# Substitutions in a Minibinder Against YunG

The starting design was a 93-residue helical minibinder modelled against the target protein YunG.

Target sequence: MADFSTPYDLYEALKAAWSSESSSSWSIENPAKGQCSVTSLVTQDLFGGSILKTKTYGGTHFYNAIDGVKWDMTVSQFDRPIPFEDRPATREEAMADTSEAQYHALKRRLELVLSSRSA

Starting binder sequence: NPGEEYVEYLIKNHKILKGHPSDVVFKTLKDVAKEMGATLEQLSQAFIVVEQLLKFSDEVAEEYLRSVGEELIKEDPEVLKIFARVIEAVARQ

Modelled complex:
């Protein structure tokens, strides 16, 4: 099993795993763009906890609460402050904001990145 | 007020972070947080703020730092100290 001490260790792997297969908005300049729903799902898979949401100028933004601590792996997509309303979201809501193909693409790439880093 | 001094330091110096590769900045953040015994909550807060500082224009970043700085003075001023230490450590690289 991969050794994640903190959600930040997951974030380092996510940067390598995000791709145009997990979000059509992906770019080298903004790799997190459009990745919030798929990332919140995968983060919940790995760390448990709940999914949170807030309304932004770009629509609903999803992120995580892990052991009561807020984590937003994809906050780098925004070029100005967003409100963190910390409203509860369901896994179904986050999944509806993405597709099975995009979610599985992120999972596959993350597993490859993590297996290459596990030692 | 010590917290206000940290906020003014951050407003003057946040641009130093953009002068270095982002992976260096985040490694430094992780190392500094560990050295200071930061909680997971403090690390998460610091991560969110640093990510935004690296993406925001200088003008937006300064407005943001005034707002989040005022909040952190009240809620957890130790996080401001973490940021100051990160900037100092990054500047040495």
């Amino acid at each position: 099993m991969a050794d994640f001490s903190t959600p930040y260790d997951l974030y380092e792997a996510l940067k390598a795993a995000w791709s145009s297969e997990s979000s059509s908005s992906w770019s080298i300049e903004n790799p997190a763009k459009g990745q919030c729903s798929v990332t919140s799902l995968v983060t919940q898979d790995l760390f448990g906890g709940s999914i949170l949401k807030t309304k932004t100028y770009g629509g609903t933004h999803f992120y995580n609460a892990i052991d009561g601590v807020k984590w937003d792996m994809t906050v780098s997509q925004f070029d100005r402050p967003i409100p963190f309303e910390d409203r509860p979201a369901t896994r179904e809501e986050a999944m509806a904001d993405t597709s099975e193909a995009q979610y599985h693409a992120l999972k596959r790439r993350l597993e490859l990145v993590l297996s290459s880093r596990s030692a | 007020n010590p917290g206000e001094e940290y906020v003014e330091y951050l407003i003057k110096n946040h641009k130093i972070l953009k002068g270095h590769p982002s992976d260096v900045v985040f490694k430094t953040l992780k190392d500094v947080a560990k050295e200071m015994g930061a909680t997971l909550e403090q690390l998460s807060q610091a991560f969110i703020v640093v990510e935004q500082l690296l993406k925001f224009s200088d003008e937006v970043a300064e407005e943001y730092l005034r707002s989040v700085g005022e909040e952190l003075i009240k809620e957890d001023p130790e996080v401001l100290k973490i940021f100051a230490r990160v900037i100092e450590a990054v500047a040495r690289q």

The binder's third helix formed the centre of the interface. Its F47 lay against target Y8, Y11, W71 and M73, while its S44 and E51 made hydrogen bonds to the target. On one flank, binder F26 and K30 in helix 2 met target Y8, and K30 formed a salt bridge with target D9. On the other, binder F56, V60 and Y64 covered the target loop from D79 to P81.

All structures, and all judgements of whether a substitution helped, harmed or preserved binding, were computed rather than measured. Each mutant was made from, and compared with, the best design so far, called the template.

## 1. F56M

The F56M mutant scored far below the template. In the loop between binder helices 3 and 4, F56 had rested against target D79, R80 and P81. The mutant could not be placed reliably, so its contacts were unknown, but flexible methionine may have been a poor substitute for a flat ring.

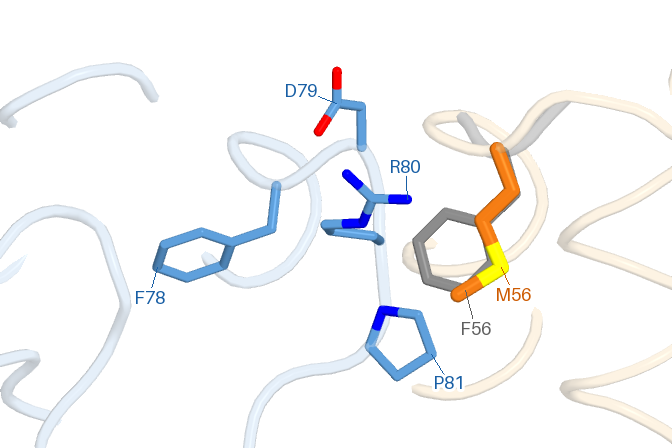
F56M overlaid on the template's pose, with the old side chain gray, the new one orange and target F78, D79, R80 and P81 blue. The close-ups each come from a single predicted structure, whose polar contacts are dashed; the text counts only contacts that most of the models share.

## 2. F56R

With F56R, predicted binding was much weaker, and no dependable pose emerged. A positive charge in place of the ring might have been repelled by target R80.

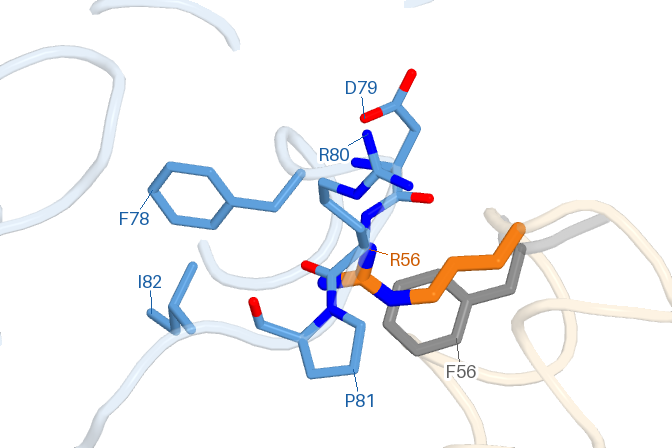
F56R overlaid on the template's pose, beside target F78 through I82.

## 3. D31E

D31E left predicted binding essentially unchanged. Neither acidic side chain made a lasting target contact from this helix 2 position, which probably explained why the extra length mattered little. The template kept D31.

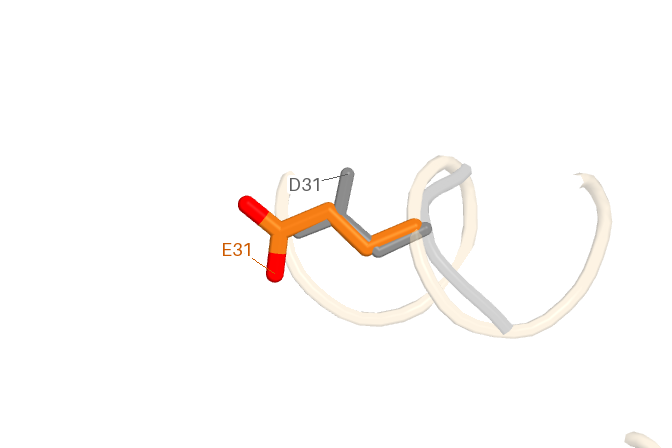
D31E, with no target residue near enough to be drawn.

## 4. F56E

F56E greatly reduced predicted binding, and the binder's placement became uncertain. Although glutamate could in principle pair with target R80, it removed the ring and may have brought a like charge close to target D79.

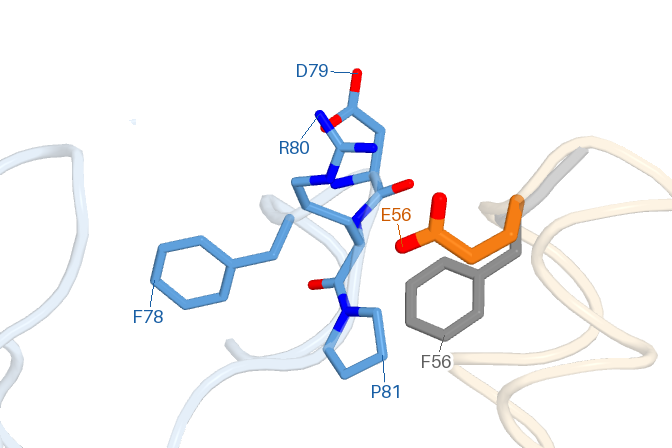
F56E overlaid on the template's pose, near target D79, R80 and P81.

## 5. F56H

The F56H mutant was far inferior by the score. Histidine still touched target D79, R80 and P81 and added a hydrogen bond to the D79 backbone. Binder V60 moved from target R80 to P81, and binder L40 lost target T6. These contacts hardly explained so large a drop, though the smaller, more polar ring may have buried less nonpolar surface.

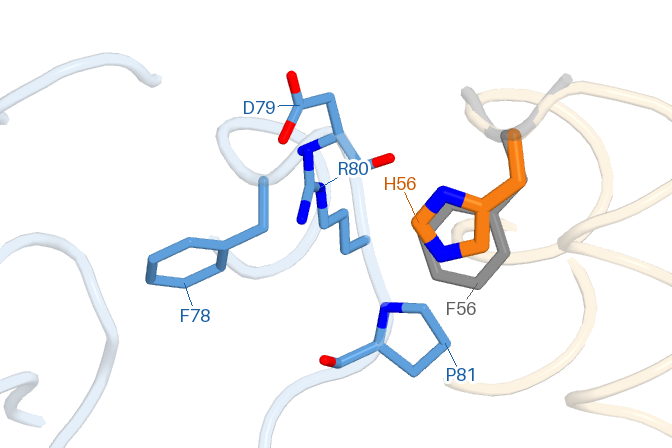
F56H with target F78, D79, R80 and P81.

## 6. S44D

The S44D mutant was predicted to bind much more weakly. In helix 3, serine had hydrogen-bonded to the backbone of target K70 and nestled against target W71. Aspartate gave no trustworthy pose, perhaps because burying a charge so close to the target backbone was costly.

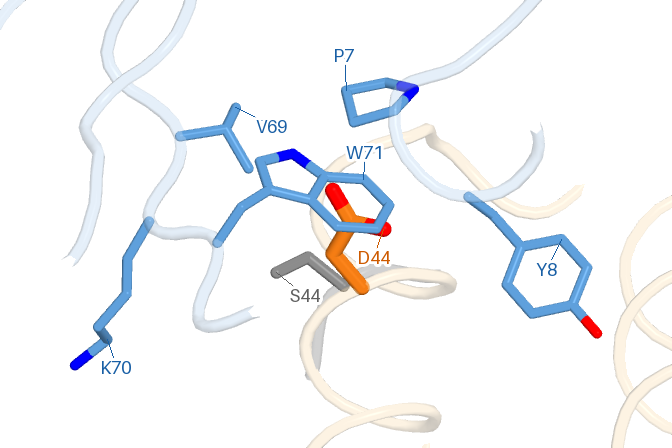
S44D overlaid on the template's pose, near target Y8, V69, K70 and W71.

## 7. Q52L

Q52L scored about level with the template. Leucine, like glutamine, reached target V75 from helix 3. Contacts appeared elsewhere, including a salt bridge from binder K30 to target E12, but brought no clear benefit, and Q52 was retained.

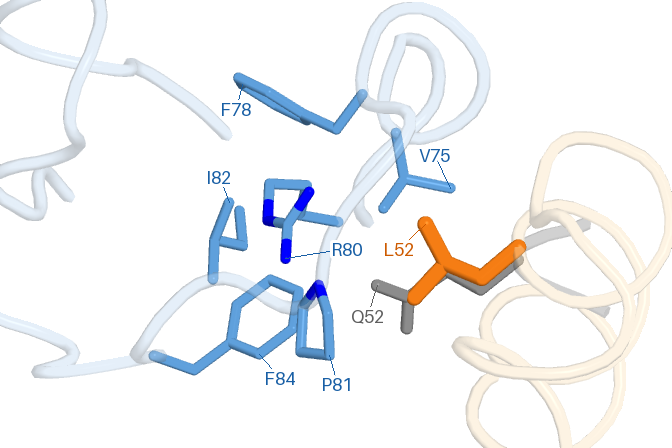
Q52L with target V75, F78, P81 and F84.

## 8. S44E

Predicted binding fell sharply with S44E. No reliable pose showed what replaced serine's contacts with target K70 and W71. As with aspartate, an acid seemed ill suited to this site, even on a longer side chain.

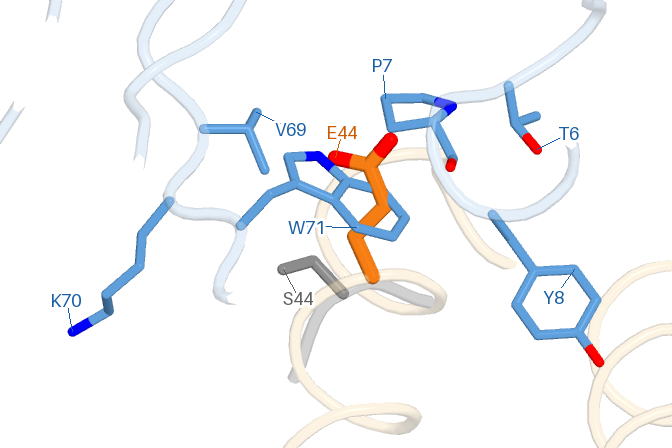
S44E overlaid on the template's pose, near target T6, Y8, K70 and W71.

## 9. V60Q

V60Q scored far below the template. From helix 4, valine had leaned on target R80, whereas the mutant's position was unresolved. A longer, polar side chain may have disturbed the nonpolar cover over the target loop.

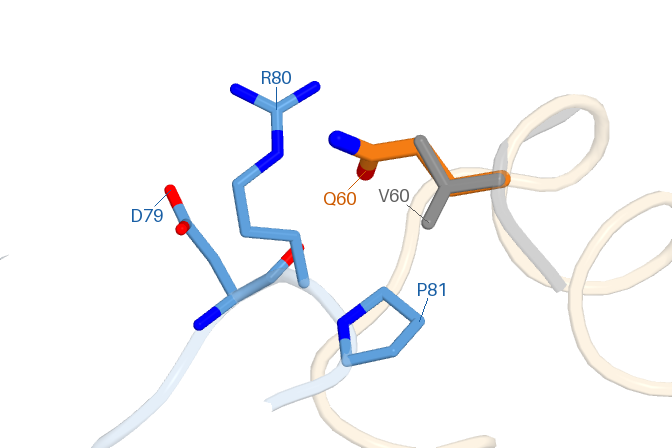
V60Q overlaid on the template's pose, beside target D79, R80 and P81.

## 10. F56Q

F56Q made predicted binding much weaker. Glutamine touched target D79 and hydrogen-bonded to the backbone of target F78, but it lost R80 and P81, and the binder shifted. As with histidine, a new hydrogen bond apparently could not replace the phenyl ring's packing.

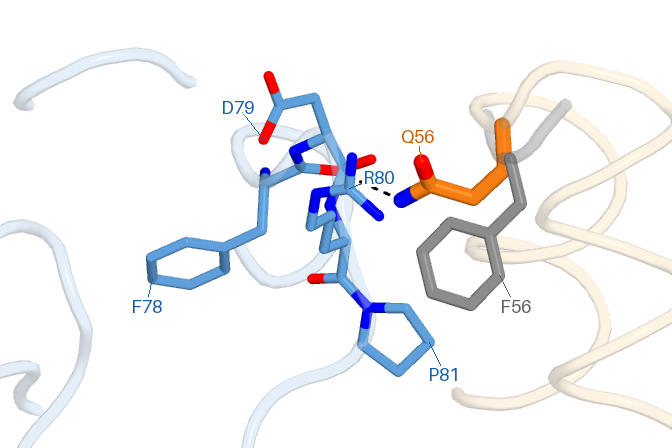
F56Q with target F78, D79, R80 and P81.

## 11. S44M

The S44M mutant was inferior by the score. Methionine lay against target V69, K70 and W71 but lacked serine's hydrogen bond. The bond from the backbone of binder F26 to target Y8 also disappeared, as did the contact of binder L40 with target T6. An uncharged chain seemed less damaging than the acids, though its bulk may have loosened neighbouring contacts.

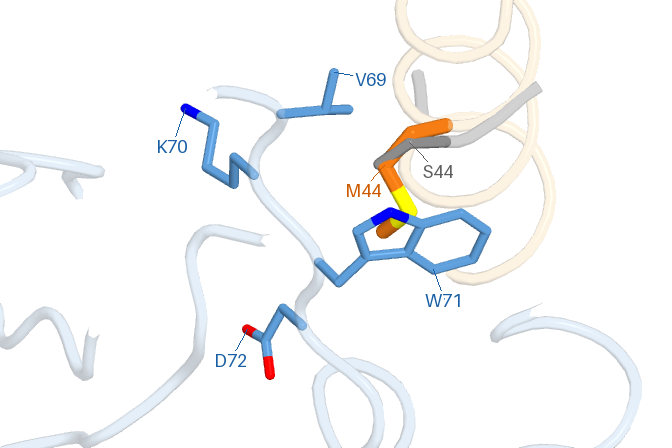
S44M with target V69, K70, W71 and D72.

## 12. E41K

E41K greatly improved predicted binding. In helix 3, glutamate had rested on target V69, which lysine only grazed. Helix 2, however, engaged more fully: binder S22 hydrogen-bonded to target K15, and binder F26 and L29 gained contacts with target Y11 and Y8, respectively. Binder E51 lost its hydrogen bond to target Y11.

The local contact did not explain the gain. Reversing the charge may have suited a target carrying several acidic residues around the site. The E41K mutant became the template.

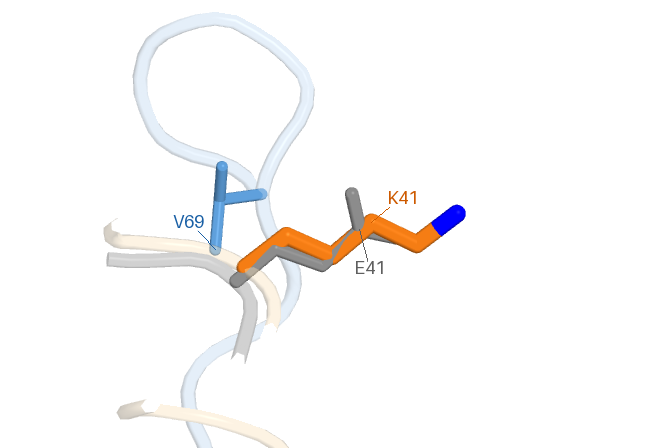
E41K beside target V69.

## 13. F56M

On the K41 template, F56M strongly reduced predicted binding. Methionine reached target R80 and P81 but not D79. The binder moved, and its S22 and F26 lost target K15 and Y11, respectively. The ring thus appeared important on both templates.

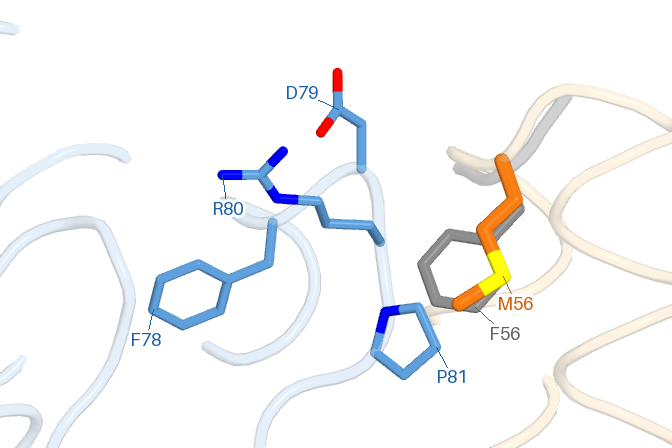
F56M with target F78, D79, R80 and P81.

## 14. F56G

The F56G mutant was predicted to bind far more weakly. Lacking a side chain, glycine only brushed target D79 and lost R80 and P81. Binder F47 also parted from target W71, and helix 2 from target K15 and Y11. Gains elsewhere, including a salt bridge from binder K30 to target E12, evidently did not compensate.

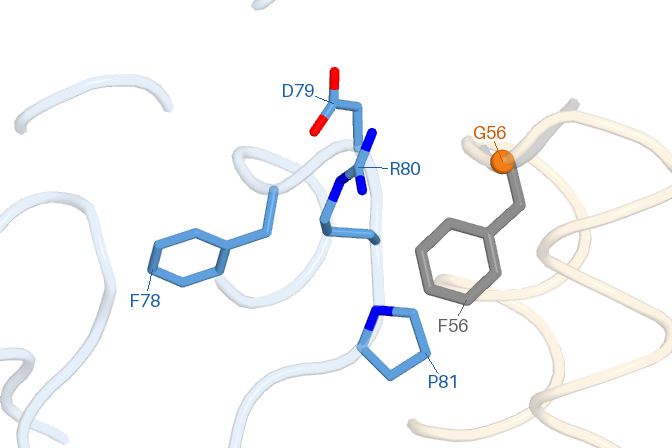
F56G with target F78, D79, R80 and P81.

## 15. S44F

S44F scored far below the template. Phenylalanine met target Y11, W71 and M73 but gave up the hydrogen bond to K70. Binder K55 gained target S76 and F78, while binder S22 and F26 lost their hydrogen bonds. The added ring may have crowded the patch already occupied by binder F47.

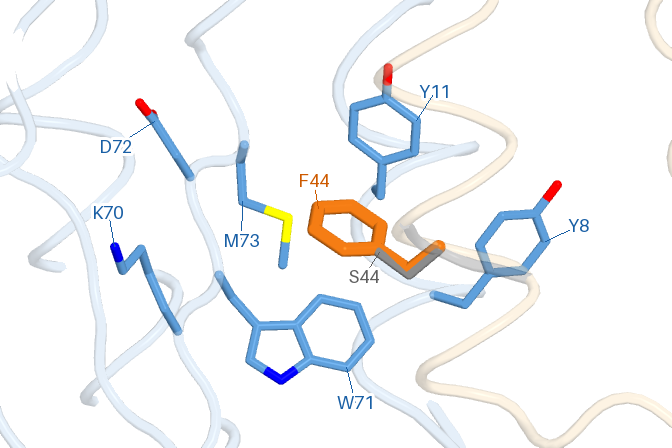
S44F with the template overlaid on the mutant's pose, near target Y11, K70, W71 and M73.

## 16. I48L

Predicted binding was weaker with I48L. This helix 3 position kept target F84 but exchanged D72 for V75, and binder S22, F26 and L29 lost the contacts that had come with E41K. Since the two side chains are isomers, the position of the branch probably mattered.

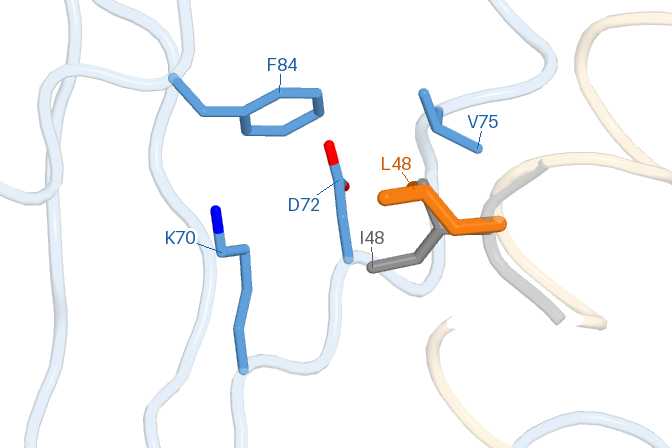
I48L with target K70, D72, V75 and F84.

## 17. E51Q

The E51Q mutant was predicted to bind more tightly. In helix 3, glutamine preserved the contacts with target Y11 and V75 and added a hydrogen bond to the backbone of target D72. Binder K55 also reached target F78. Unlike a carboxylate, an amide can donate a hydrogen bond to a backbone carbonyl, and it costs less to bury, which plausibly explained the gain. The substitution was kept.

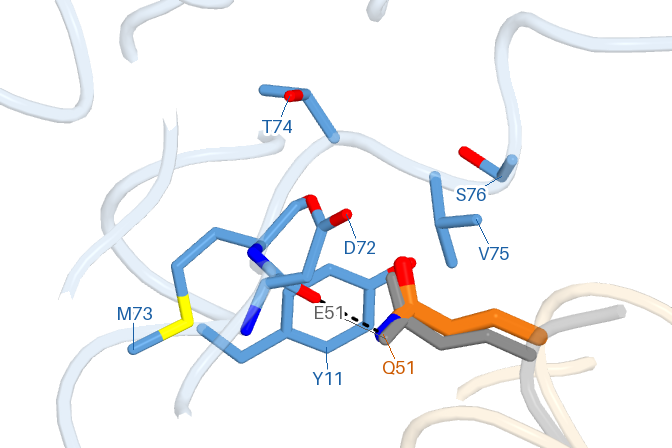
E51Q with target Y11, D72, M73 and V75.

## The final design and what the target favored

The best design combined E41K and E51Q. It scored far above the start, and its interface was predicted with confidence.

Final binder sequence: NPGEEYVEYLIKNHKILKGHPSDVVFKTLKDVAKEMGATLKQLSQAFIVVQQLLKFSDEVAEEYLRSVGEELIKEDPEVLKIFARVIEAVARQ

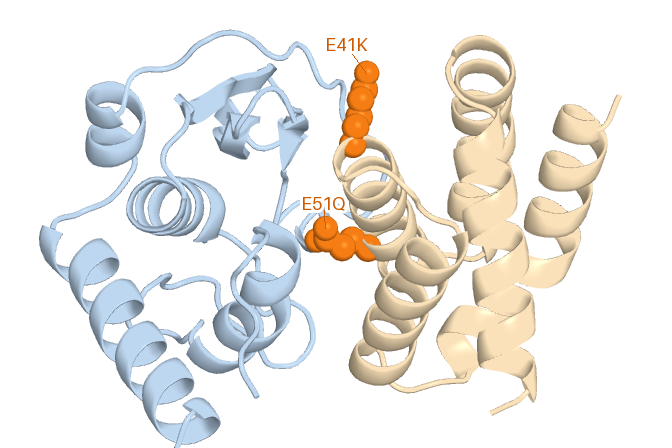
The final complex, with the target pale blue, the binder pale orange and the E41K and E51Q side chains as orange spheres.

The predictions favored a nonpolar centre, with binder F47 against target Y8, Y11, W71 and M73, flanked by binder F26, L29 and K30 around Y8, although these positions were never varied. Among the binder positions tested, they favored phenylalanine at 56 and valine at 60 over the target's D79 to P81 loop, a small hydrogen-bonding serine at 44, isoleucine at 48, lysine at 41 and a neutral amide at 51. Positions 31 and 52 each tolerated the one substitution tried.

The changes to avoid, by these predictions, were replacing the F56 ring, even in exchange for a hydrogen bond, adding acid or bulk at 44, moving the branch at 48, and putting a longer, polar side chain at 60.